Side-chain swaps in a nanobody against molybdenum cofactor biosynthesis protein D

A tyrosine sits on a loop of molybdenum cofactor biosynthesis protein D from Caldiarchaeum subterraneum, with charged residues and nonpolar strand residues nearby. This surface is the target for a nanobody. Every structure and outcome here comes from computer prediction, and none from experiment.

Target sequence: MAGGRLKILTKYYAVLRERVGKASEEFELPQGSTVIDFLEKLRQVYGGVLGDLFEGDGLRTGFALALNGESLDRKLWASTRLKDGDVVVVLPPIAGGYLKLGSLTPRWP

Starting binder: QLQLVESGGGLVQAGGSMRLSCAASRNDEPFVVGWHRQAPGKQRELVAKIVMVKITYADSVKGRFTISRDNTKNTVYLQMNSLKVEDTAVYYCAAFYLDDAQFYWGQGTQVTVSS

Modelled complex:
């Protein structure tokens, strides 16, 4: 069946943008890929400059992940399947605090 | 020092359209960018925002207003259609950058909708 590949967009902020040297990027992943599979792809491509952010099959404590602009709980990463056109973003701890408040933005004026 | 500069405000008749622009003096993408407004005697309220790729609108403007962004110009726009007298307010651009973990506000631009 045609369409055995997903196109997944990511954006890089703060230290991730600095080390990767790009603001955004598209990855191709197989159909059925999960968020964990995205993280493994990221490790394969950027482990040399981002390796200290990875821990086990995920990310160091404090780092957060957003799917389509919304926080995704770590316990859901392995079971969350991606769709073509999804946006997956790894975020440093300060942004994770922002995202945990959901639609609330206590520091947003 | 970062500056957010709004432009495009003014006087418009009800039913009309207006586009606001907010240009940033830095060239990296904000983590959050959006528009708030404050009518006389009222609290400042969210109009529209972009968080990474997710767009959120206040219920009062859904279907009439569109937020968009041109990263090549470091500019965010608010297209306002079908304007109503109750849209009269000072409109503020705001942005949050992860690099310095700070929120920034523009000076505001007046939008006045006449009946």
């Amino acid at each position: 069946m045609a369409g055995g590949r997903l196109k997944i967009l990511t954006k890089y902020y703060a230290v991730l943008r600095e080390r990767v040297g790009k603001a955004s990027e598209e990855f191709e992943l197989p159909q059925g890929s999960t968020v964990i599979d995205f993280l493994e792809k990221l490790r394969q491509v950027y482990g040399g400059v981002l390796g200290d952010l990875f821990e086990g099959d995920g990310l160091r404590t404090g780092f957060a992940l957003a799917l389509n602009g919304e926080s995704l709980d770590r316990k859901l990463w392995a079971s969350t399947r991606l769709k073509d056109g999804d946006v997956v973003v790894v975020l440093p701890p300060i942004a994770g605090g922002y995202l945990k408040l959901g639609s609330l933005t206590p520091r947003w004026p | 020092q970062l500056q957010l500069v709004e432009s495009g405000g003014g006087l418009v008749q009800a039913g009309g359209s207006m586009r606001l622009s907010c240009a940033a003096s830095r060239n990296d993408e904000p983590f959050v960018v959006g528009w708030h407004r404050q009518a006389p005697g009222k609290q400042r309220e969210l109009v529209a925002k972009i968080v990474m790729v997710k767009i959120t609108y206040a219920d009062s403007v859904k279907g009439r207003f569109t937020i968009s962004r041109d990263n090549t110009k470091n500019t965010v726009y608010l297209q306002m259609n079908s304007l109503k007298v109750e849209d009269t307010a000072v409109y503020y651009c705001a942005a949050f950058y992860l690099d310095d973990a700070q929120f920034y506000w523009g000076q505001g631009t007046q939008v006045t909708v006449s009946s």

Numbering is sequential along each chain, with no antibody scheme. Each variant makes its swaps in the current lead, the best binder so far, and they carry forward only if it takes the lead.

Problem: Quick sanity check on F103I in CDR3: gain, loss, or wash?

Solution: A predicted wash. Binder Phe103 rests against target Arg107 and Pro109, while the smaller isoleucine meets Pro106 instead. One nonpolar contact with this loop seems to stand in for another.

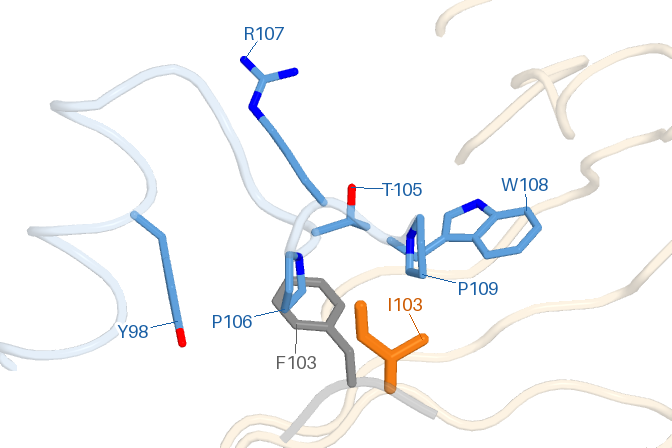
F103I is shown by target Pro106, Arg107 and Pro109, with the old side chain gray, the new one orange and target residues blue. In every panel, a dashed line is a polar contact in that particular model; only those that persist from model to model count as bonds in the text.

Problem: Is this binder improved by E29W in CDR1?

Solution: It appears not; predicted binding worsens. Binder Glu29 lies against target Lys11, on a strand, and forms a salt bridge with it. Tryptophan only grazes target Tyr13, probably a poor return for the lost charge pair.

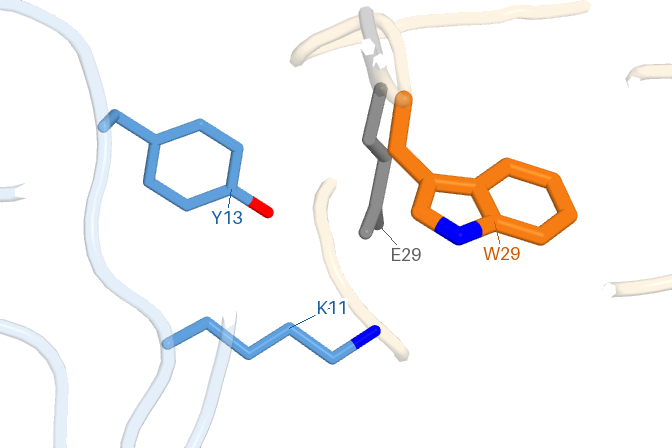
E29W is shown with target Lys11 and Tyr13.

Problem: True or false: with E29S and A94V, the binder no longer binds as well as the current lead.

Solution: True, it is predicted to bind less well. Serine gives up the bridge to target Lys11 and just brushes Tyr13. Binder position 94, in CDR3, makes no lasting target contact either way, so the missing bridge is the likelier cause, though neither swap is tested alone.

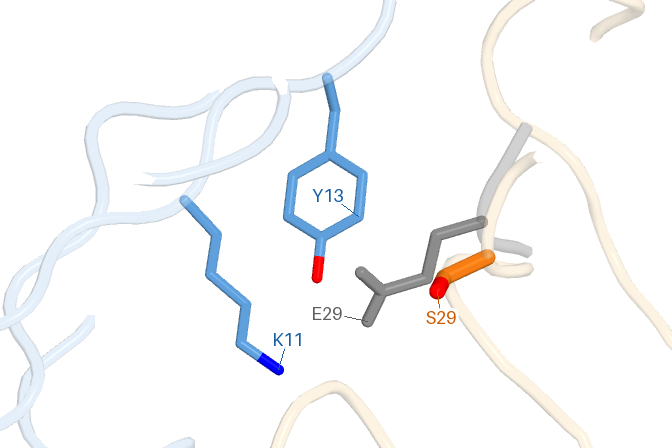
E29S appears beside target Lys11 and Tyr13.

Problem: Does E29D with K54E reduce binding to the target?

Solution: Yes, it reduces predicted binding. The shorter binder Asp29 still pairs with target Lys11 but no longer packs against it. In CDR2, Lys54 loses its salt bridge to target Glu70, and the replacement glutamate hardly reaches Asn68 and Gly69. Either change could be costly.

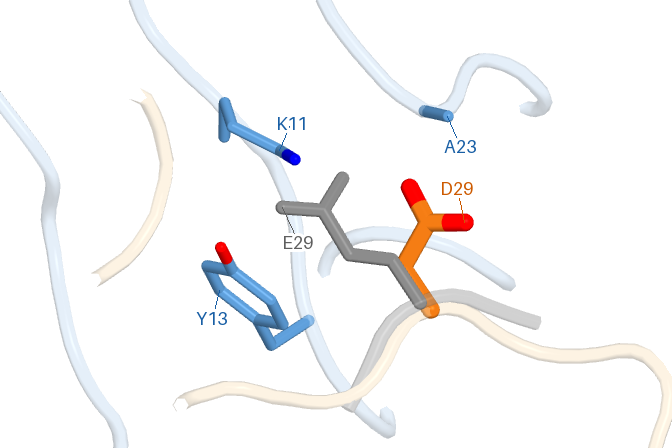
E29D is drawn with target Lys11, Tyr13 and Ala23.

Problem: Claim: the variant with E29K and F96H and the current lead bind about equally. True or false?

Solution: False; the variant is predicted to bind far worse, with no reliable placement on the target. Lysine at binder position 29 would face target Lys11, plausibly turning attraction into repulsion. Binder Phe96 in CDR3 has no stable target contact beforehand, but its swap may contribute too.

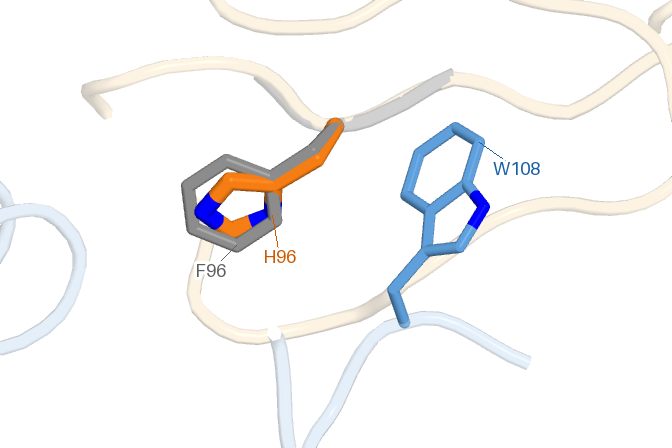
F96H is shown near target Trp108, with the variant laid onto the earlier design's pose.

Problem: Quick sanity check on L98Y in CDR3: gain, loss, or wash?

Solution: A wash, as modelled. Binder Leu98 touches target Tyr13 and Ala95. Tyrosine spreads over target Tyr13, Leu91, Pro92, Ile94 and Leu99 and hydrogen bonds to the Pro92 backbone. The contacts do not explain why this brings no benefit.

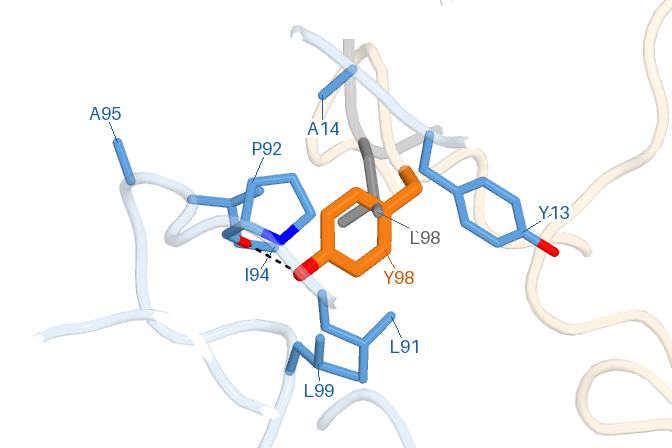
L98Y appears among target Tyr13, Leu91, Pro92, Ile94 and Leu99.

Problem: Is this binder improved by F31L in CDR1?

Solution: It appears so; predicted binding rises, and this variant becomes the current lead. Binder Phe31 contacts target Tyr13, Leu91, Ala95 and Leu99, whereas leucine keeps only Tyr13. Meanwhile binder Leu98 gains target Ala14, and binder Phe103 gains target Thr105. The smaller side chain may let CDR3 settle more comfortably.

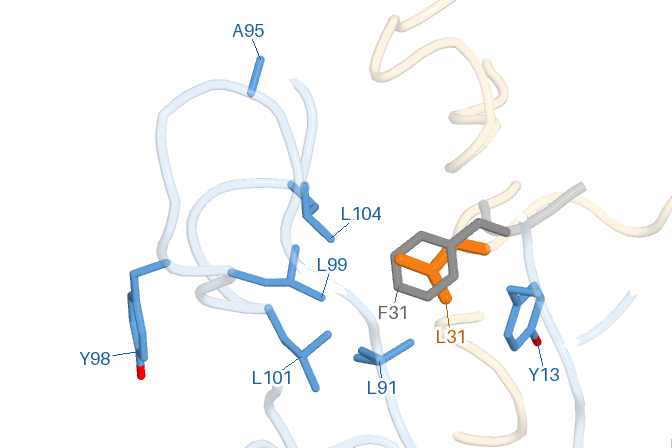
F31L is shown with target Tyr13, Leu91, Ala95 and Leu99.

Problem: True or false: with L31Y, the binder no longer binds as well as the current lead.

Solution: True, and the predicted loss is large. Tyrosine keeps target Tyr13 and adds Leu91, Leu104, Pro106 and a hydrogen bond to the Leu104 backbone. Some contacts form elsewhere, but binder His36, Arg44 and Leu98 lose target Pro106, Trp108 and Ala14, respectively. A ring here seems to disturb the wider fit.

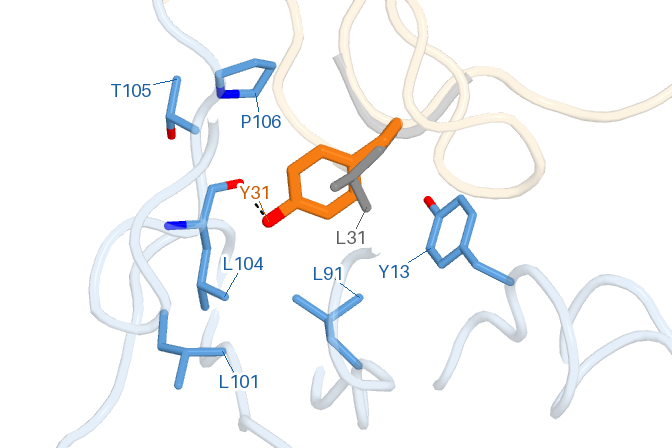
L31Y is drawn with target Tyr13, Leu91, Leu104 and Pro106.

Problem: Does D99V in CDR3 reduce binding to the target?

Solution: No, predicted binding holds. Both side chains touch target Ala14. Valine removes a negative charge near Glu18 on a target helix, so that repulsion apparently costs little.

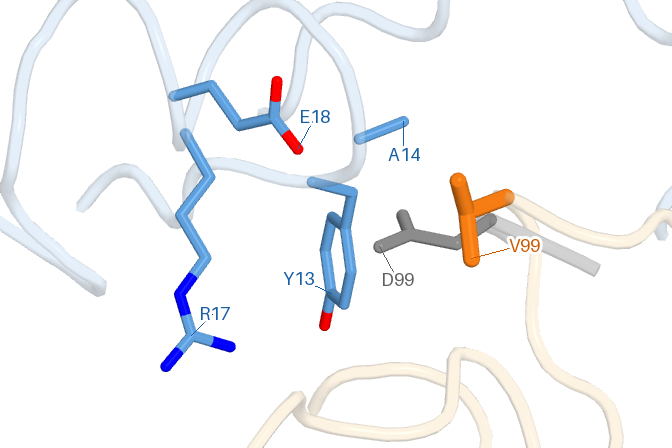
D99V appears beside target Ala14, Arg17 and Glu18.

Problem: Claim: the M52Y variant and the current lead bind about equally. True or false?

Solution: False; the variant is predicted to bind far worse. Binder Met52, in CDR2, nestles among target Tyr13, Ala66, Gly69, Val89 and Leu101. With tyrosine no dependable complex emerges, suggesting that a rigid ring cannot fit where the flexible chain does.

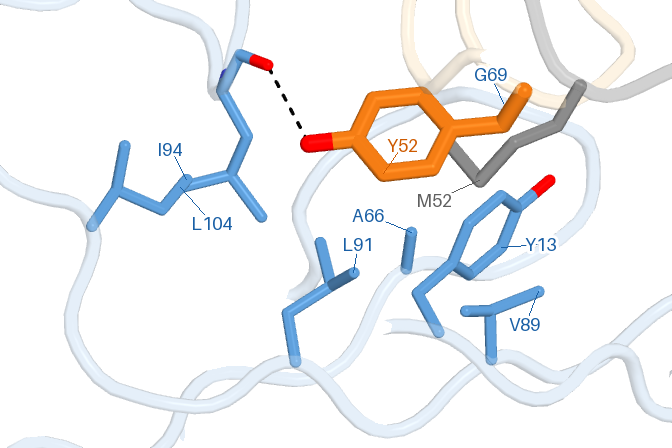
M52Y is shown with target Tyr13, Ala66, Gly69 and Val89.

Problem: Quick sanity check on D28V with F103W: gain, loss, or wash?

Solution: A predicted gain, and both swaps join the current lead. In CDR1, Asp28 only skims target Arg17 at this stage, while valine packs against it. Binder Trp103 keeps phenylalanine's contacts with target Leu104, Thr105 and Pro106 and adds a hydrogen bond to the Thr105 backbone, something its ring NH can supply. The credit cannot be divided between the swaps.

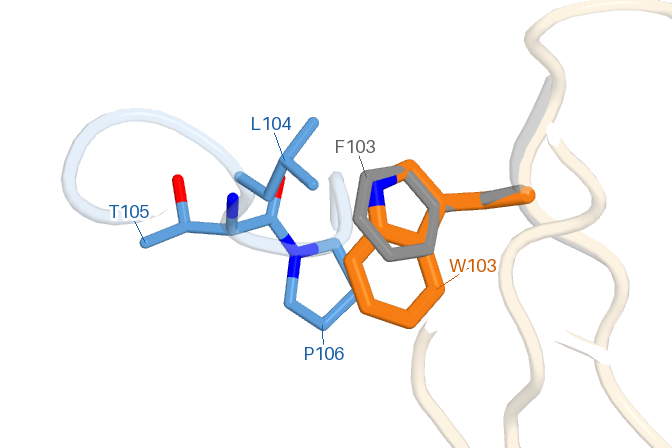
F103W is drawn against target Leu104, Thr105 and Pro106.

Problem: Is this binder improved by L98Y with W103F?

Solution: It appears not; predicted binding worsens sharply. Binder Tyr98 again spreads out and bonds to the target Pro92 backbone, but binder Phe103 loses the hydrogen bond and scarcely meets target Thr105 and Arg107. CDR1 also loses contacts with target Arg17 and Leu101 and a hydrogen bond to Tyr13. Since L98Y alone is neutral in the starting binder, the loss may reflect the missing tryptophan or a poorer fit for tyrosine in this setting.

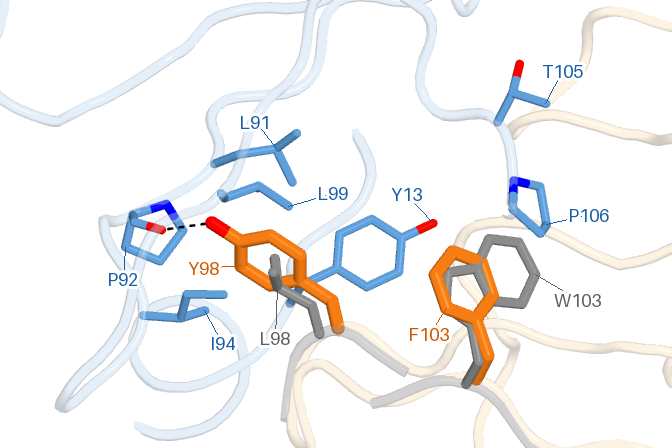
L98Y and W103F appear with target Tyr13, Pro92, Thr105 and Pro106.

Problem: True or false: with V51L and M52I in CDR2, the binder no longer binds as well as the current lead.

Solution: False; it is now predicted to bind better, and both swaps carry forward. Binder position 51 touches target Leu101 before and after. Binder Ile52 keeps target Gly69 and Val89 but sheds methionine's contacts with Tyr13, Ala66, Leu91 and Leu101, while binder Glu29 gains packing against target Lys11. A compact side chain may seat the loops better, though either swap could be responsible.

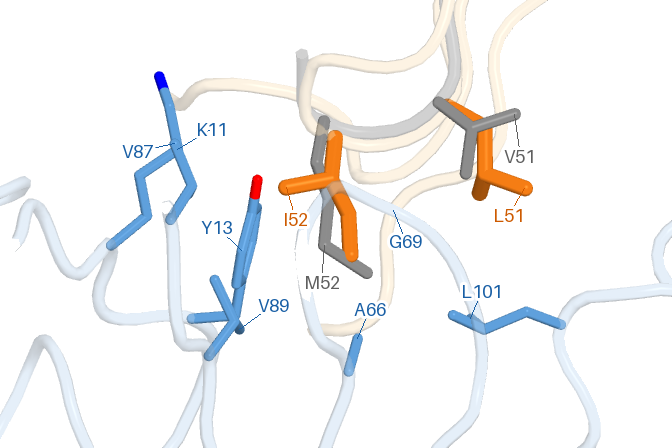
M52I and V51L are shown with target Lys11, Gly69, Val89 and Leu101.

Problem: Does L51I with L98I reduce binding to the target?

Solution: No, modelled binding holds. Binder Ile51 still meets target Leu101. Binder Ile98 keeps target Tyr13, Pro92 and Leu99, trading Ala14 for Leu91 and Ile94. These nonpolar patches seem to accept either branching pattern.

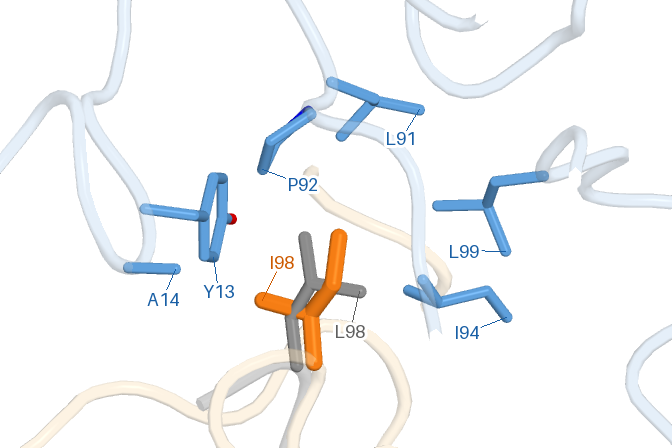
L98I appears among target Tyr13, Ala14, Leu91, Pro92, Ile94 and Leu99.

Problem: Claim: the variant with L31V and K54T and the current lead bind about equally. True or false?

Solution: False; the variant is predicted to bind worse. Binder Val31 still touches target Tyr13. Binder Thr54 exchanges the salt bridge with target Glu70 for a hydrogen bond to the Asn68 backbone, and binder Glu29, Ile52 and Val53 each lose a contact. The broken charge pair is a plausible cause, but the shorter valine may share the blame.

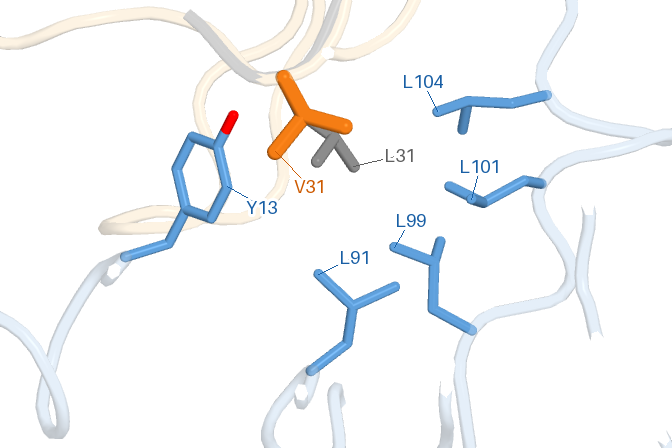
L31V is drawn with target Tyr13, Leu91 and Leu101.

Problem: Quick sanity check on V32W in CDR1: gain, loss, or wash?

Solution: A computed wash. Binder Val32 leans on target Leu104, and tryptophan reaches Pro106 as well. There seems to be room for bulk here but little reward.

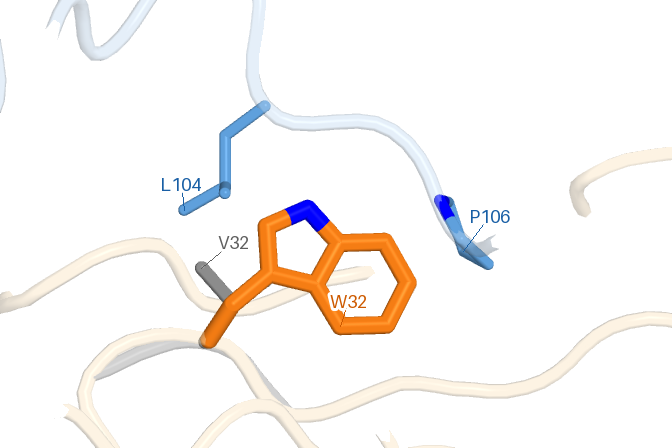
V32W is shown beside target Leu104 and Pro106.

Problem: Is this binder improved by K54R?

Solution: It appears not; predicted binding stays about level. Like lysine, arginine lies along target Gly69 and Glu70 and pairs with the latter, suggesting that the positive charge matters more than its carrier.

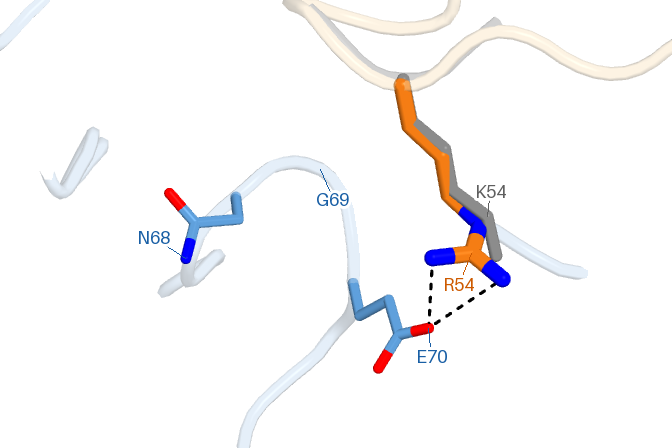
K54R appears with target Asn68, Gly69 and Glu70.

Problem: True or false: with V28I, the binder no longer binds as well as the current lead.

Solution: False; it is expected to bind about as well. Both branched side chains rest on target Arg17, and the extra carbon finds no new partner.

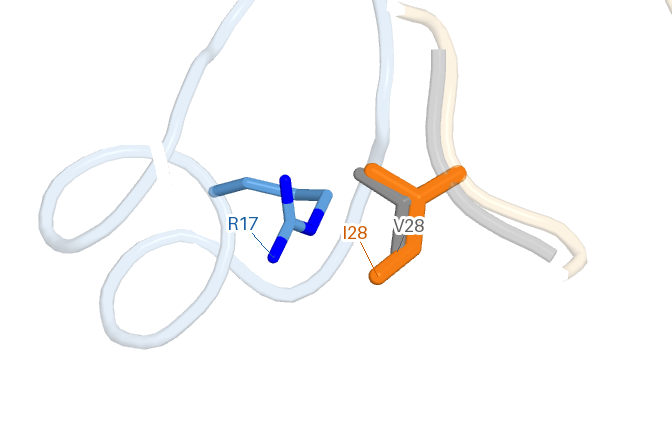
V28I is drawn against target Arg17.

The best design overall is the V51L and M52I variant, which also carries F31L, D28V and F103W. It is predicted to bind far better than the start, with a confidently modelled interface.

Final binder: QLQLVESGGGLVQAGGSMRLSCAASRNVEPLVVGWHRQAPGKQRELVAKILIVKITYADSVKGRFTISRDNTKNTVYLQMNSLKVEDTAVYYCAAFYLDDAQWYWGQGTQVTVSS

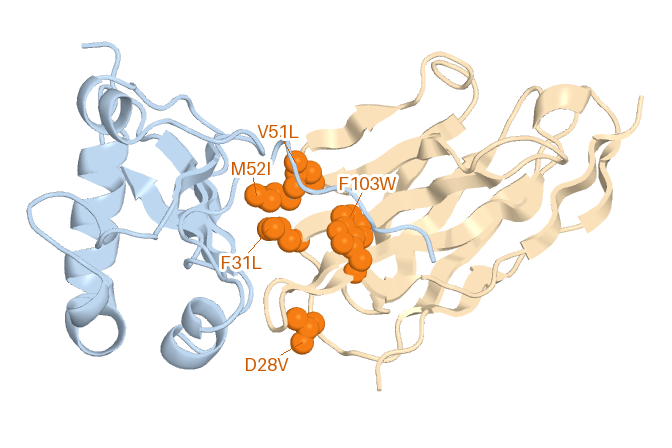
The whole final complex shows the target in pale blue and the binder in pale orange, with side chains that differ from the start as orange spheres.

What does this target want from a binder? The predictions favor two charge pairs: binder Glu29 against target Lys11, and lysine or arginine at binder position 54 against target Glu70. Every variant that replaces either charge fares worse.

They also favor medium-sized aliphatic side chains: binder Leu31 and Leu98 on target Tyr13, and binder Leu51 and Ile52, favored as a pair, on target Leu101, Gly69 and Val89. Binder Val28 and Trp103 likewise help together, the first against target Arg17 and the second bonded to the target Thr105 backbone. The binder's framework residues His36, Arg44 and Trp105 cover target Trp108 nearby.

The predictions argue against aromatic rings at binder position 31, tyrosine at 52, and tyrosine at 98 combined with the loss of Trp103. Extra contacts alone are a poor guide here, since a smaller side chain can be favored over one that touches more of the target.